# Pairing grease and charge on a Toprim domain protein

A surface that mixes greasy side chains with acids and bases poses an awkward problem. A binder has to shield the hydrocarbon from water without stranding the charges beside it. Here that surface belonged to a Toprim domain-containing protein from Paenibacillus sonchi, and the binder was an 85-residue helical miniprotein.

The target, possibly one domain of the full protein: MHEKKLYQQSKTGNCVFIGYDPDGIPKYCSMRGCNPNRPFKQDRIHSDKSYPFLIPGSNNCKRVYVFESPIDAMSHATLTKLNGLDWRTDHRISLGCLSDNALERFLTKYSMHEIIFCLDNDYNATYQDGSPAPNWGQEAAFKFSEKYKTLSYQVSIEKPQKKDVNEDLAFFITLEKENEKKNTKDMEHEYER

The starting binder: MSSSEFFGDNISLVELFIFYLDLLDEIEDKELKRELLSLGFDFIEAVSKGKDEEDIEKAFRKLINFLKSLAKNGNIGPSSISFIS

Predicted structure:
């Protein structure tokens, strides 16, 4: 039995994965975004930041969630599932940077009616010297929201409660653990009577 | 078309993630689900944040060992066992 090799992500939103041979020795990976025509080989120089990291929904999806990073998109789908909802009702893309080029390209290929921006909530952003910086993620979300409203999309912003959607998931998991401990403690107290 | 495409030597992070989400449905024990969530996101976080390869490999080994344990104890189905193998 061989172990699956680890995946790596680039900050441009391309998916980097590492394959391995039957002996479990890591082989090299290829970067792969939304470009299905690339051969399975290293193609980083040909990666275009305008291609999104895509977690596809069902074929009839008309709504897309937009994130800064792939882990946020994955966290959002997980949160949707943990809340008892069908995560496959929506497409999820990540931009890789605070540019909407990947979203523009996605929209030329996929017919969407609704766009929801879930970019980072950079309330703790700092400049290089440690001084406070603007909330770049939410400023970008507002700017993009205004743009796509003029293009006749239904647009909204769902700001993460924490720094990003991945931290929202981590917080949700922590609360679930605390609730399970509380319920177990309550049951033990009941039986002690 | 290359021979590696026919053998499926590599999987994308998205394919692994979708498999991981489907695995959660196969597990009835809440504590095992929570452990799978924790190990899965430790690995995904290590990969996405570009941590040292040693840290990524450690997180991967923990996840895979847990998945093998689930398969050995019958907590996951045959198609999931085949995918892990």

All structures were predicted, and every shift in binding was a computer model's judgment of them, not a measurement. In each round, a script made changes to the parent, the best design up to that point.

## Round 1: F41Y/V47R

In the binder's second helix, Phe41 rested against target Leu169 and Val47 against target Tyr7. Changing both was predicted to be damaging, and the parent stayed. The model could not place this variant reliably, so there were no trustworthy contacts to explain why.

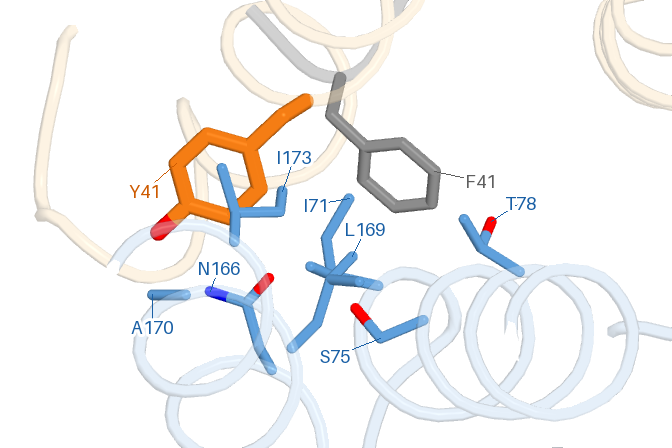
F41Y near target Ile71, Ser75 and Leu169, with the old side chain gray, the new one orange and target residues blue. The close-ups each come from a single predicted structure, whose polar contacts are dashed; the text counts only contacts that most of the models share.

## Round 2: R34Y

Arg34, also in the second helix, formed a salt bridge with target Glu180. With tyrosine there, computed binding went up, and this became the parent. The ring lay against target Glu176 and Glu180, and the tyrosine hydrogen-bonded to Glu176. As the binder shifted, its Glu31 gained a hydrogen bond to target Thr184. Covering surface while keeping a polar contact probably outweighed the lost ion pair.

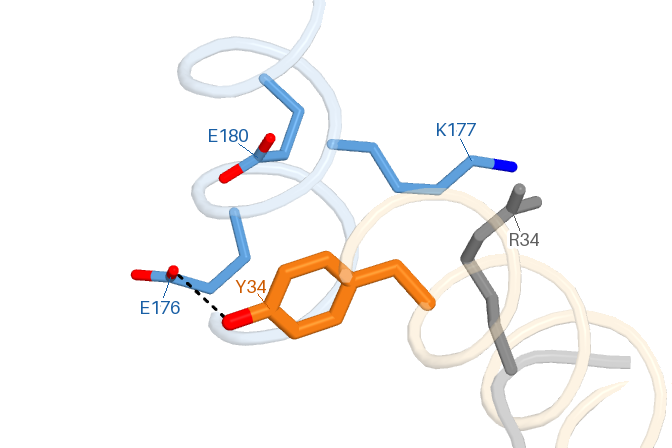
R34Y beside target Glu176, Lys177 and Glu180.

## Round 3: F17L/L37K

The first helix's Phe17 touched target Ile55, Met74 and Ala77, while the second's Leu37 touched target Leu82 and Ile173. The pair of changes was predicted to be severely damaging and was dropped. No dependable binding arrangement emerged. Shrinking one greasy side chain or charging the other could each have been responsible.

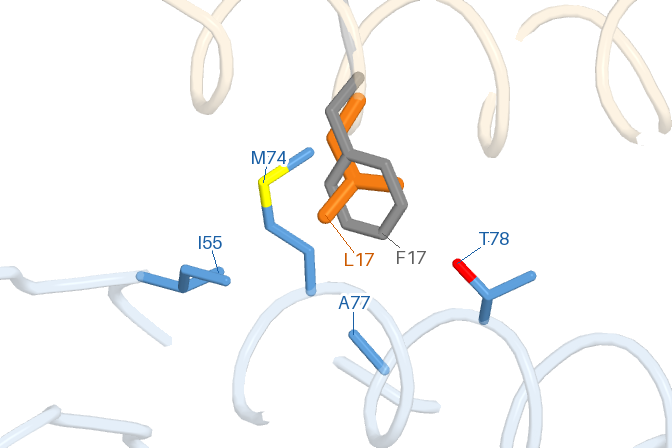
F17L among target Ile55, Met74 and Ala77.

## Round 4: Y34F/E53D

Tyr34 held its hydrogen bond to target Glu176, whereas Glu53, in the third helix, had no lasting target contact. These changes were expected to reduce affinity, so the parent remained. Phe34 still met both target glutamates but could not hydrogen-bond, and binder Glu31 lost target Thr184. The missing hydroxyl was a plausible cause, though Asp53 could not be excluded.

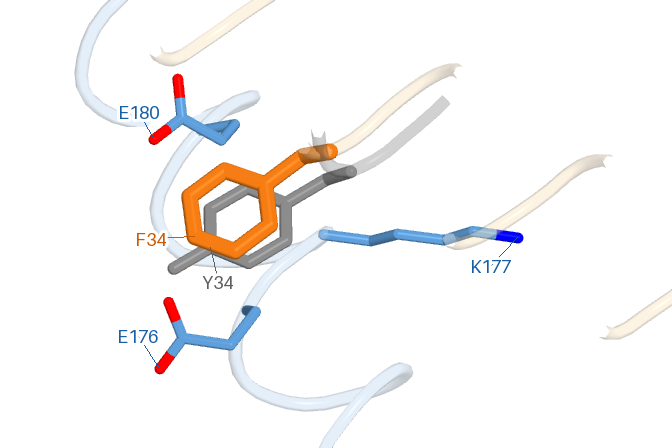
Y34F beside target Glu176 and Glu180.

## Round 5: D25Q/G50F

Asp25, in the first helix, paired with target Lys81, and the loop residue Gly50 had no steady partner. The variant was predicted to bind far worse and was discarded. Gln25 touched the lysine without a salt bridge, Phe50 reached target Ser30, and the binder moved, losing contacts with target Thr184 and Phe17. The cost may have come from the lost charge, from replacing a flexible glycine with a bulky ring, or from both.

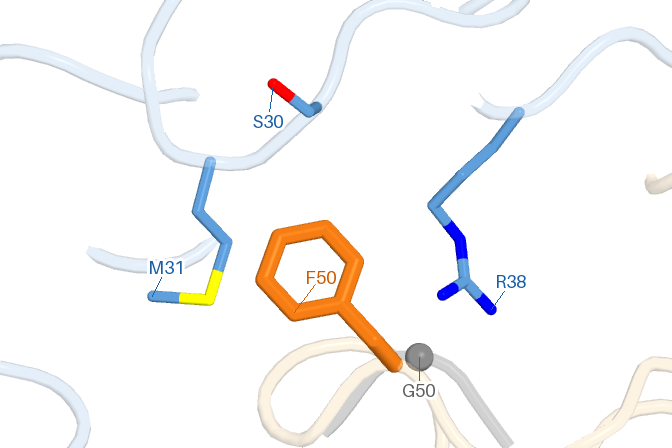
G50F near target Ser30, Met31 and Arg38, with the old binder overlaid on the new pose.

## Round 6: D22E/L37M

Asp22 linked the first helix to target Arg88 through a salt bridge, and Leu37 spanned target Leu82 and Ile173. Computed binding went down, leaving the parent in place. Glu22 preserved the bridge, but Met37 lost Ile173 and binder Val47 left target Phe17. Looser packing was a possible reason, although neither change was tested alone here.

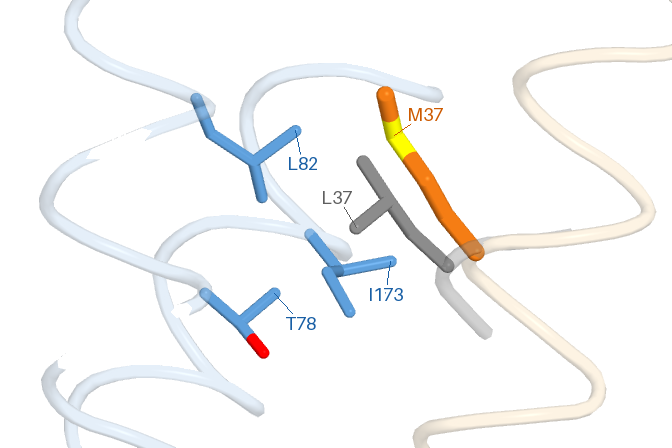
L37M near target Thr78, Leu82 and Ile173.

## Round 7: F17W/K30Q

Binder Phe17 occupied the patch around target Met74, and Lys30, in the second helix, leaned on target Glu180. The combination was predicted to be harmful and was not kept. Trp17 added contact with target Trp87 and a hydrogen bond to target Thr78, while Gln30 only grazed Glu180. The repositioned binder gained a hydrogen bond to target Asn166 but lost polar links to Arg88, Lys177 and Thr184, which may have outweighed the gains.

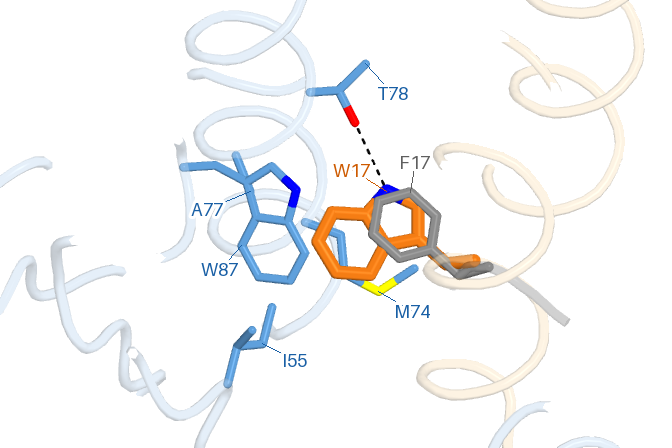
F17W among target Ile55, Met74, Thr78 and Trp87, with the old binder overlaid on the new pose.

## Round 8: V14T/E31A

Val14, in the first helix, touched target Phe53. Glu31, in the second, hydrogen-bonded to target Thr184 but sat against the like charge of target Glu180. The changes were predicted to be tolerated, with no gain to displace the parent. Thr14 hydrogen-bonded to the backbone of target Leu54 and touched Ile55, while Ala31 scarcely reached Glu180. Relief from repulsion may have been offset by lost contact.

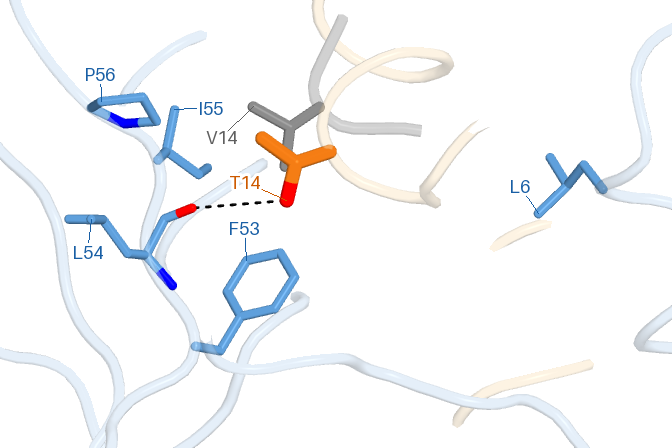
V14T near target Phe53, Leu54 and Ile55.

## Round 9: L13M

Leu13, in the first helix, contacted target Phe17 and Met74. Methionine was predicted to be harmless, and the parent stood. It retained only Met74, and binder Asp22 lost its bridge to target Arg88. The contacts did not explain why those losses cost so little.

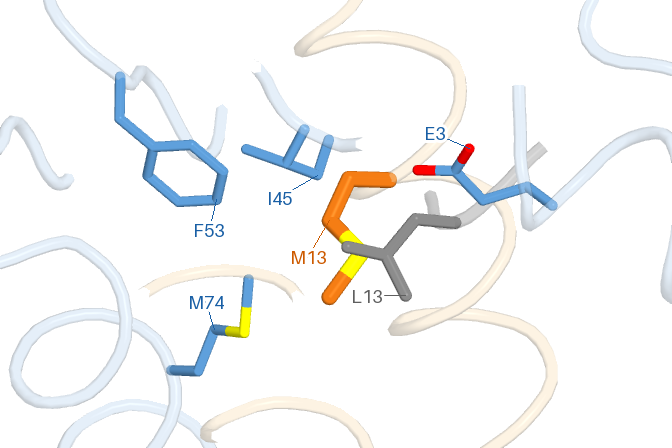
L13M near target Phe53 and Met74, with the old binder overlaid on the new pose.

## Round 10: E31M

Binder Glu31 still lay close to target Glu180 while bonding to Thr184. Methionine was expected to enhance affinity, and it was carried forward. It stretched along target Lys177, Glu180 and Lys181, whose charged tips sit on hydrocarbon stems. It probably both removed repulsion and covered those stems, whereas the alanine in round 8 could only do the former.

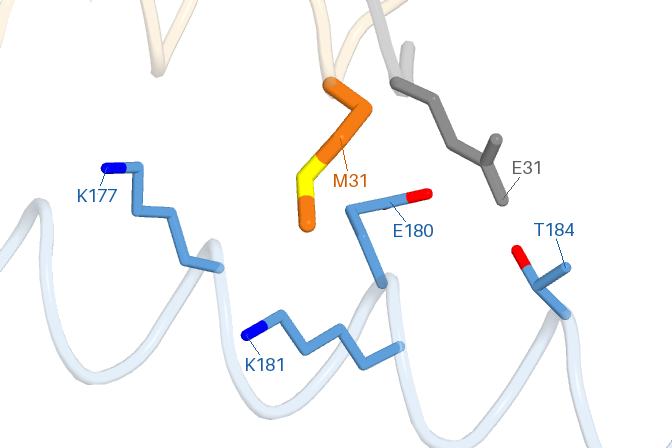
E31M alongside target Lys177, Glu180, Lys181 and Thr184.

## Round 11: L37M

Binder Leu37 again sat between target Leu82 and Ile173. With this change alone, the design was predicted to bind worse, so leucine stayed. Met37 reached both partners, leaving no obvious explanation in the contacts. Leucine's branched, less flexible shape may simply have fitted better.

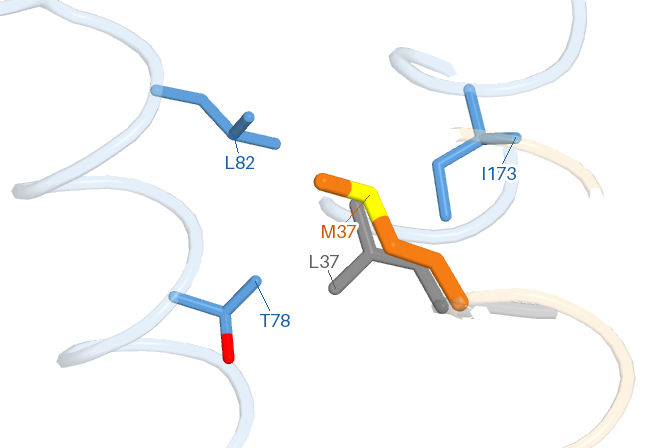
L37M between target Leu82 and Ile173.

## Round 12: I44T

Ile44, in the second helix, nestled against target Ile71 and Met74. Threonine lowered computed binding and was rejected. It kept only Ile71, and binder Phe41 slid from target Ile71, Met74 and Ser75 toward Asn166 and Ala170. The larger, nonpolar isoleucine apparently helped seat its neighbor as well as itself.

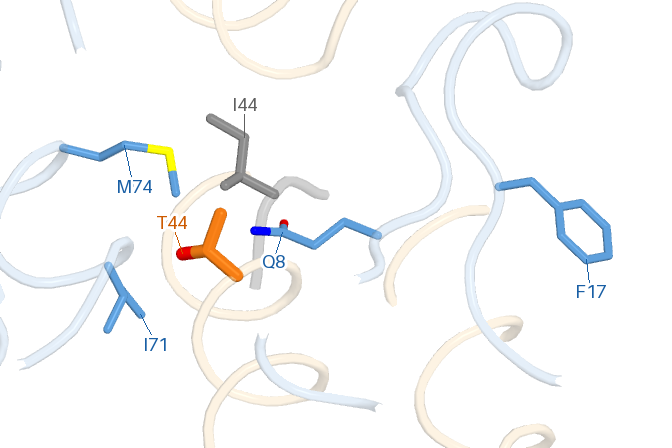
I44T near target Ile71 and Met74.

## Round 13: F41Y

Binder Phe41 was surrounded by target Ile71, Met74, Ser75, Thr78 and Leu169. Adding a hydroxyl was predicted to be damaging, and the parent was retained. Tyr41 did hydrogen-bond to target Thr78 and the backbone of Met74 and Ser75. Those bonds may not have repaid the cost of stripping water from the hydroxyl and fitting it in, a penalty that could also have contributed in round 1.

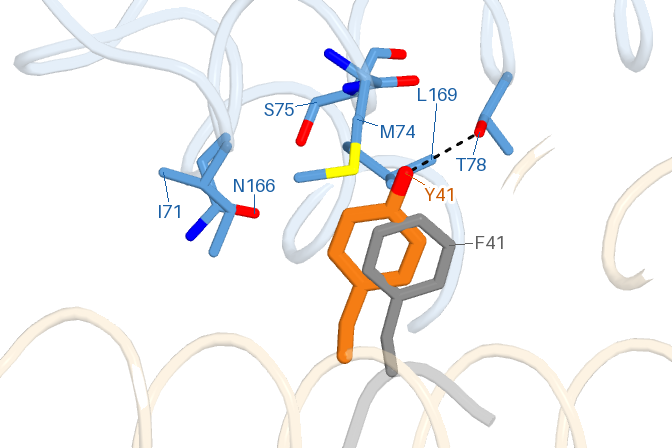
F41Y among target Ile71, Met74, Ser75, Thr78 and Leu169.

## Round 14: N10P

Asn10, in a binder loop, only brushed target Tyr20. Proline left computed binding essentially unchanged and was not adopted. It made no lasting target contact, suggesting that little depended on this side chain.

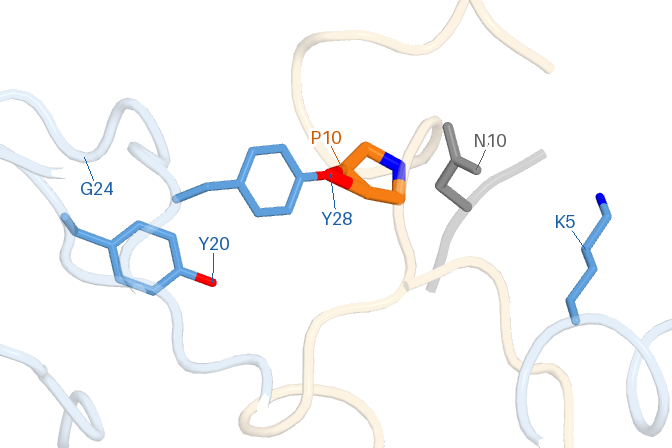
N10P near target Lys5, Tyr20 and Tyr28.

## Round 15: G50Q

The binder's Gly50 still had no regular partner. Glutamine was predicted to be tolerated, without replacing the parent. It skimmed target Phe40 and Arg44, probably too lightly to matter. Glycine thus seemed dispensable, though this did not settle whether Phe50 or Gln25 had caused the drop in round 5.

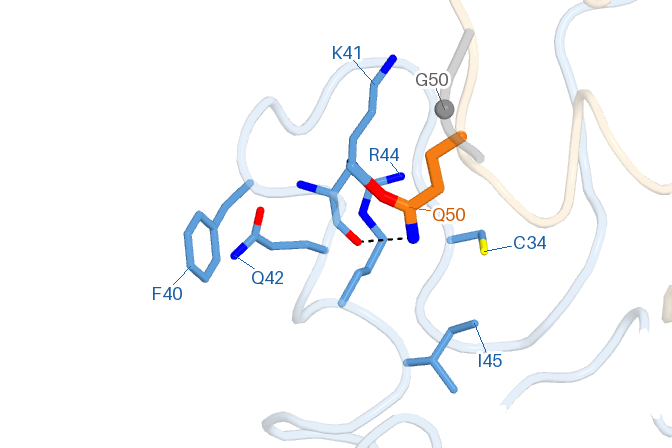
G50Q near target Phe40 and Arg44, with the old binder overlaid on the new pose.

## Round 16: M31L

Binder Met31 lay across target Lys177, Glu180 and Lys181. The leucine variant was predicted to bind about as well, so methionine remained. Leu31 touched Glu180 and Lys181 but not Lys177. A sizeable nonpolar side chain appeared to matter more here than its exact shape.

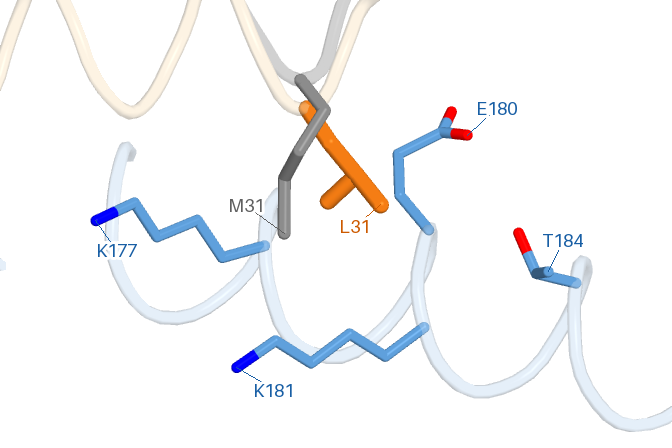
M31L alongside target Lys177, Glu180 and Lys181.

## Round 17: L37P

Leu37 joined the middle of the binder's second helix to target Leu82 and Ile173. Proline was expected to reduce affinity and was set aside. It exchanged Leu82 for target Thr78, while binder Tyr34 picked up Leu82, and Tyr20 and Leu21 also gained contacts. Proline is short and lacks the backbone NH that a helix uses, so both fit and helix stability may have suffered.

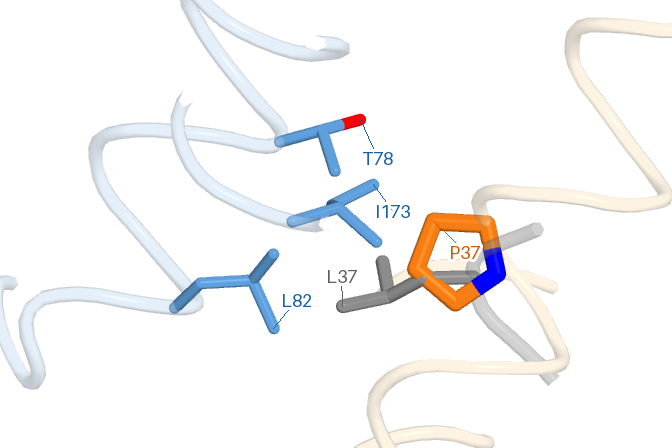
P37 replacing leucine (L37P) near target Thr78, Leu82 and Ile173.

## Round 18: S38E/S48E

Along the second helix, Ser38 hydrogen-bonded to target Lys177 and Ser48 touched target Phe17. The two glutamates were predicted to be advantageous, and both were kept. Glu38 lay against target Ile173 and formed a salt bridge with Lys177, which binder Glu35 gave up. Glu48 rested on target Ile71 and hydrogen-bonded to its backbone. Longer side chains probably allowed packing and polar bonding together, but the credit could not be divided.

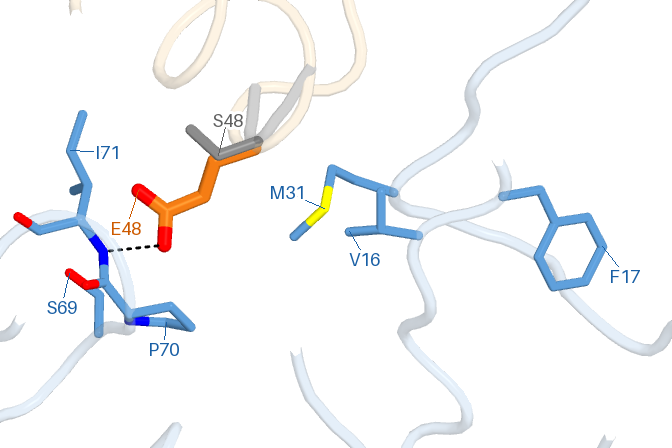
S48E near target Phe17, Pro70 and Ile71.

## What this target wants

The best design overall combined R34Y, E31M, S38E and S48E. It was predicted to bind far better than the start, with an interface modelled with confidence.

Its sequence: MSSSEFFGDNISLVELFIFYLDLLDEIEDKMLKYELLELGFDFIEAVEKGKDEEDIEKAFRKLINFLKSLAKNGNIGPSSISFIS

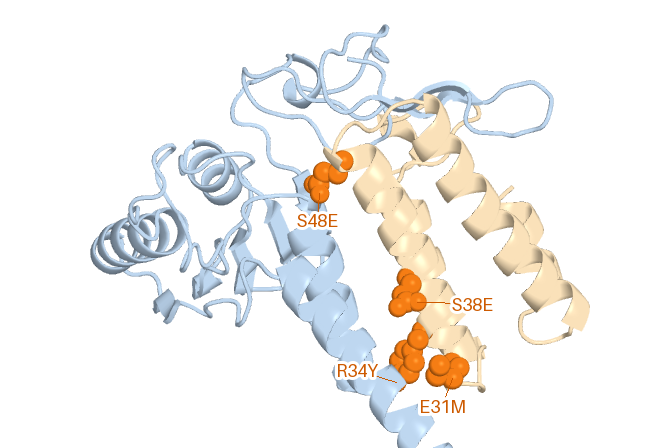
The final complex, with the target pale blue, the binder pale orange and side chains that differ from the start as orange spheres.

The predictions favored keeping a nonpolar core. Binder Leu37 covered target Leu82 and Ile173, while Phe41 and Ile44 met target Ile71 and Met74, and every single change at these three positions lowered computed binding. From the first helix, Phe17 covered target Ile55, Met74 and Ala77, and Ile18 and Leu21 met target Trp87, although none was tested alone.

At the charged rim, the predictions favored side chains with enough bulk to lie along the target: methionine or leucine at binder position 31, tyrosine at 34, and glutamates at 38 and 48 as a pair. Binder Asp22, Asp25 and Lys30 supplied opposite charges to target Arg88, Lys81 and Glu180, though their individual worth remained uncertain.

They disfavored an acid at position 31 beside target Glu180, hydroxyl groups at 41 or 44, and methionine or proline at 37. New hydrogen bonds tended to accompany higher predicted affinity when they formed at the rim and left the greasy core intact.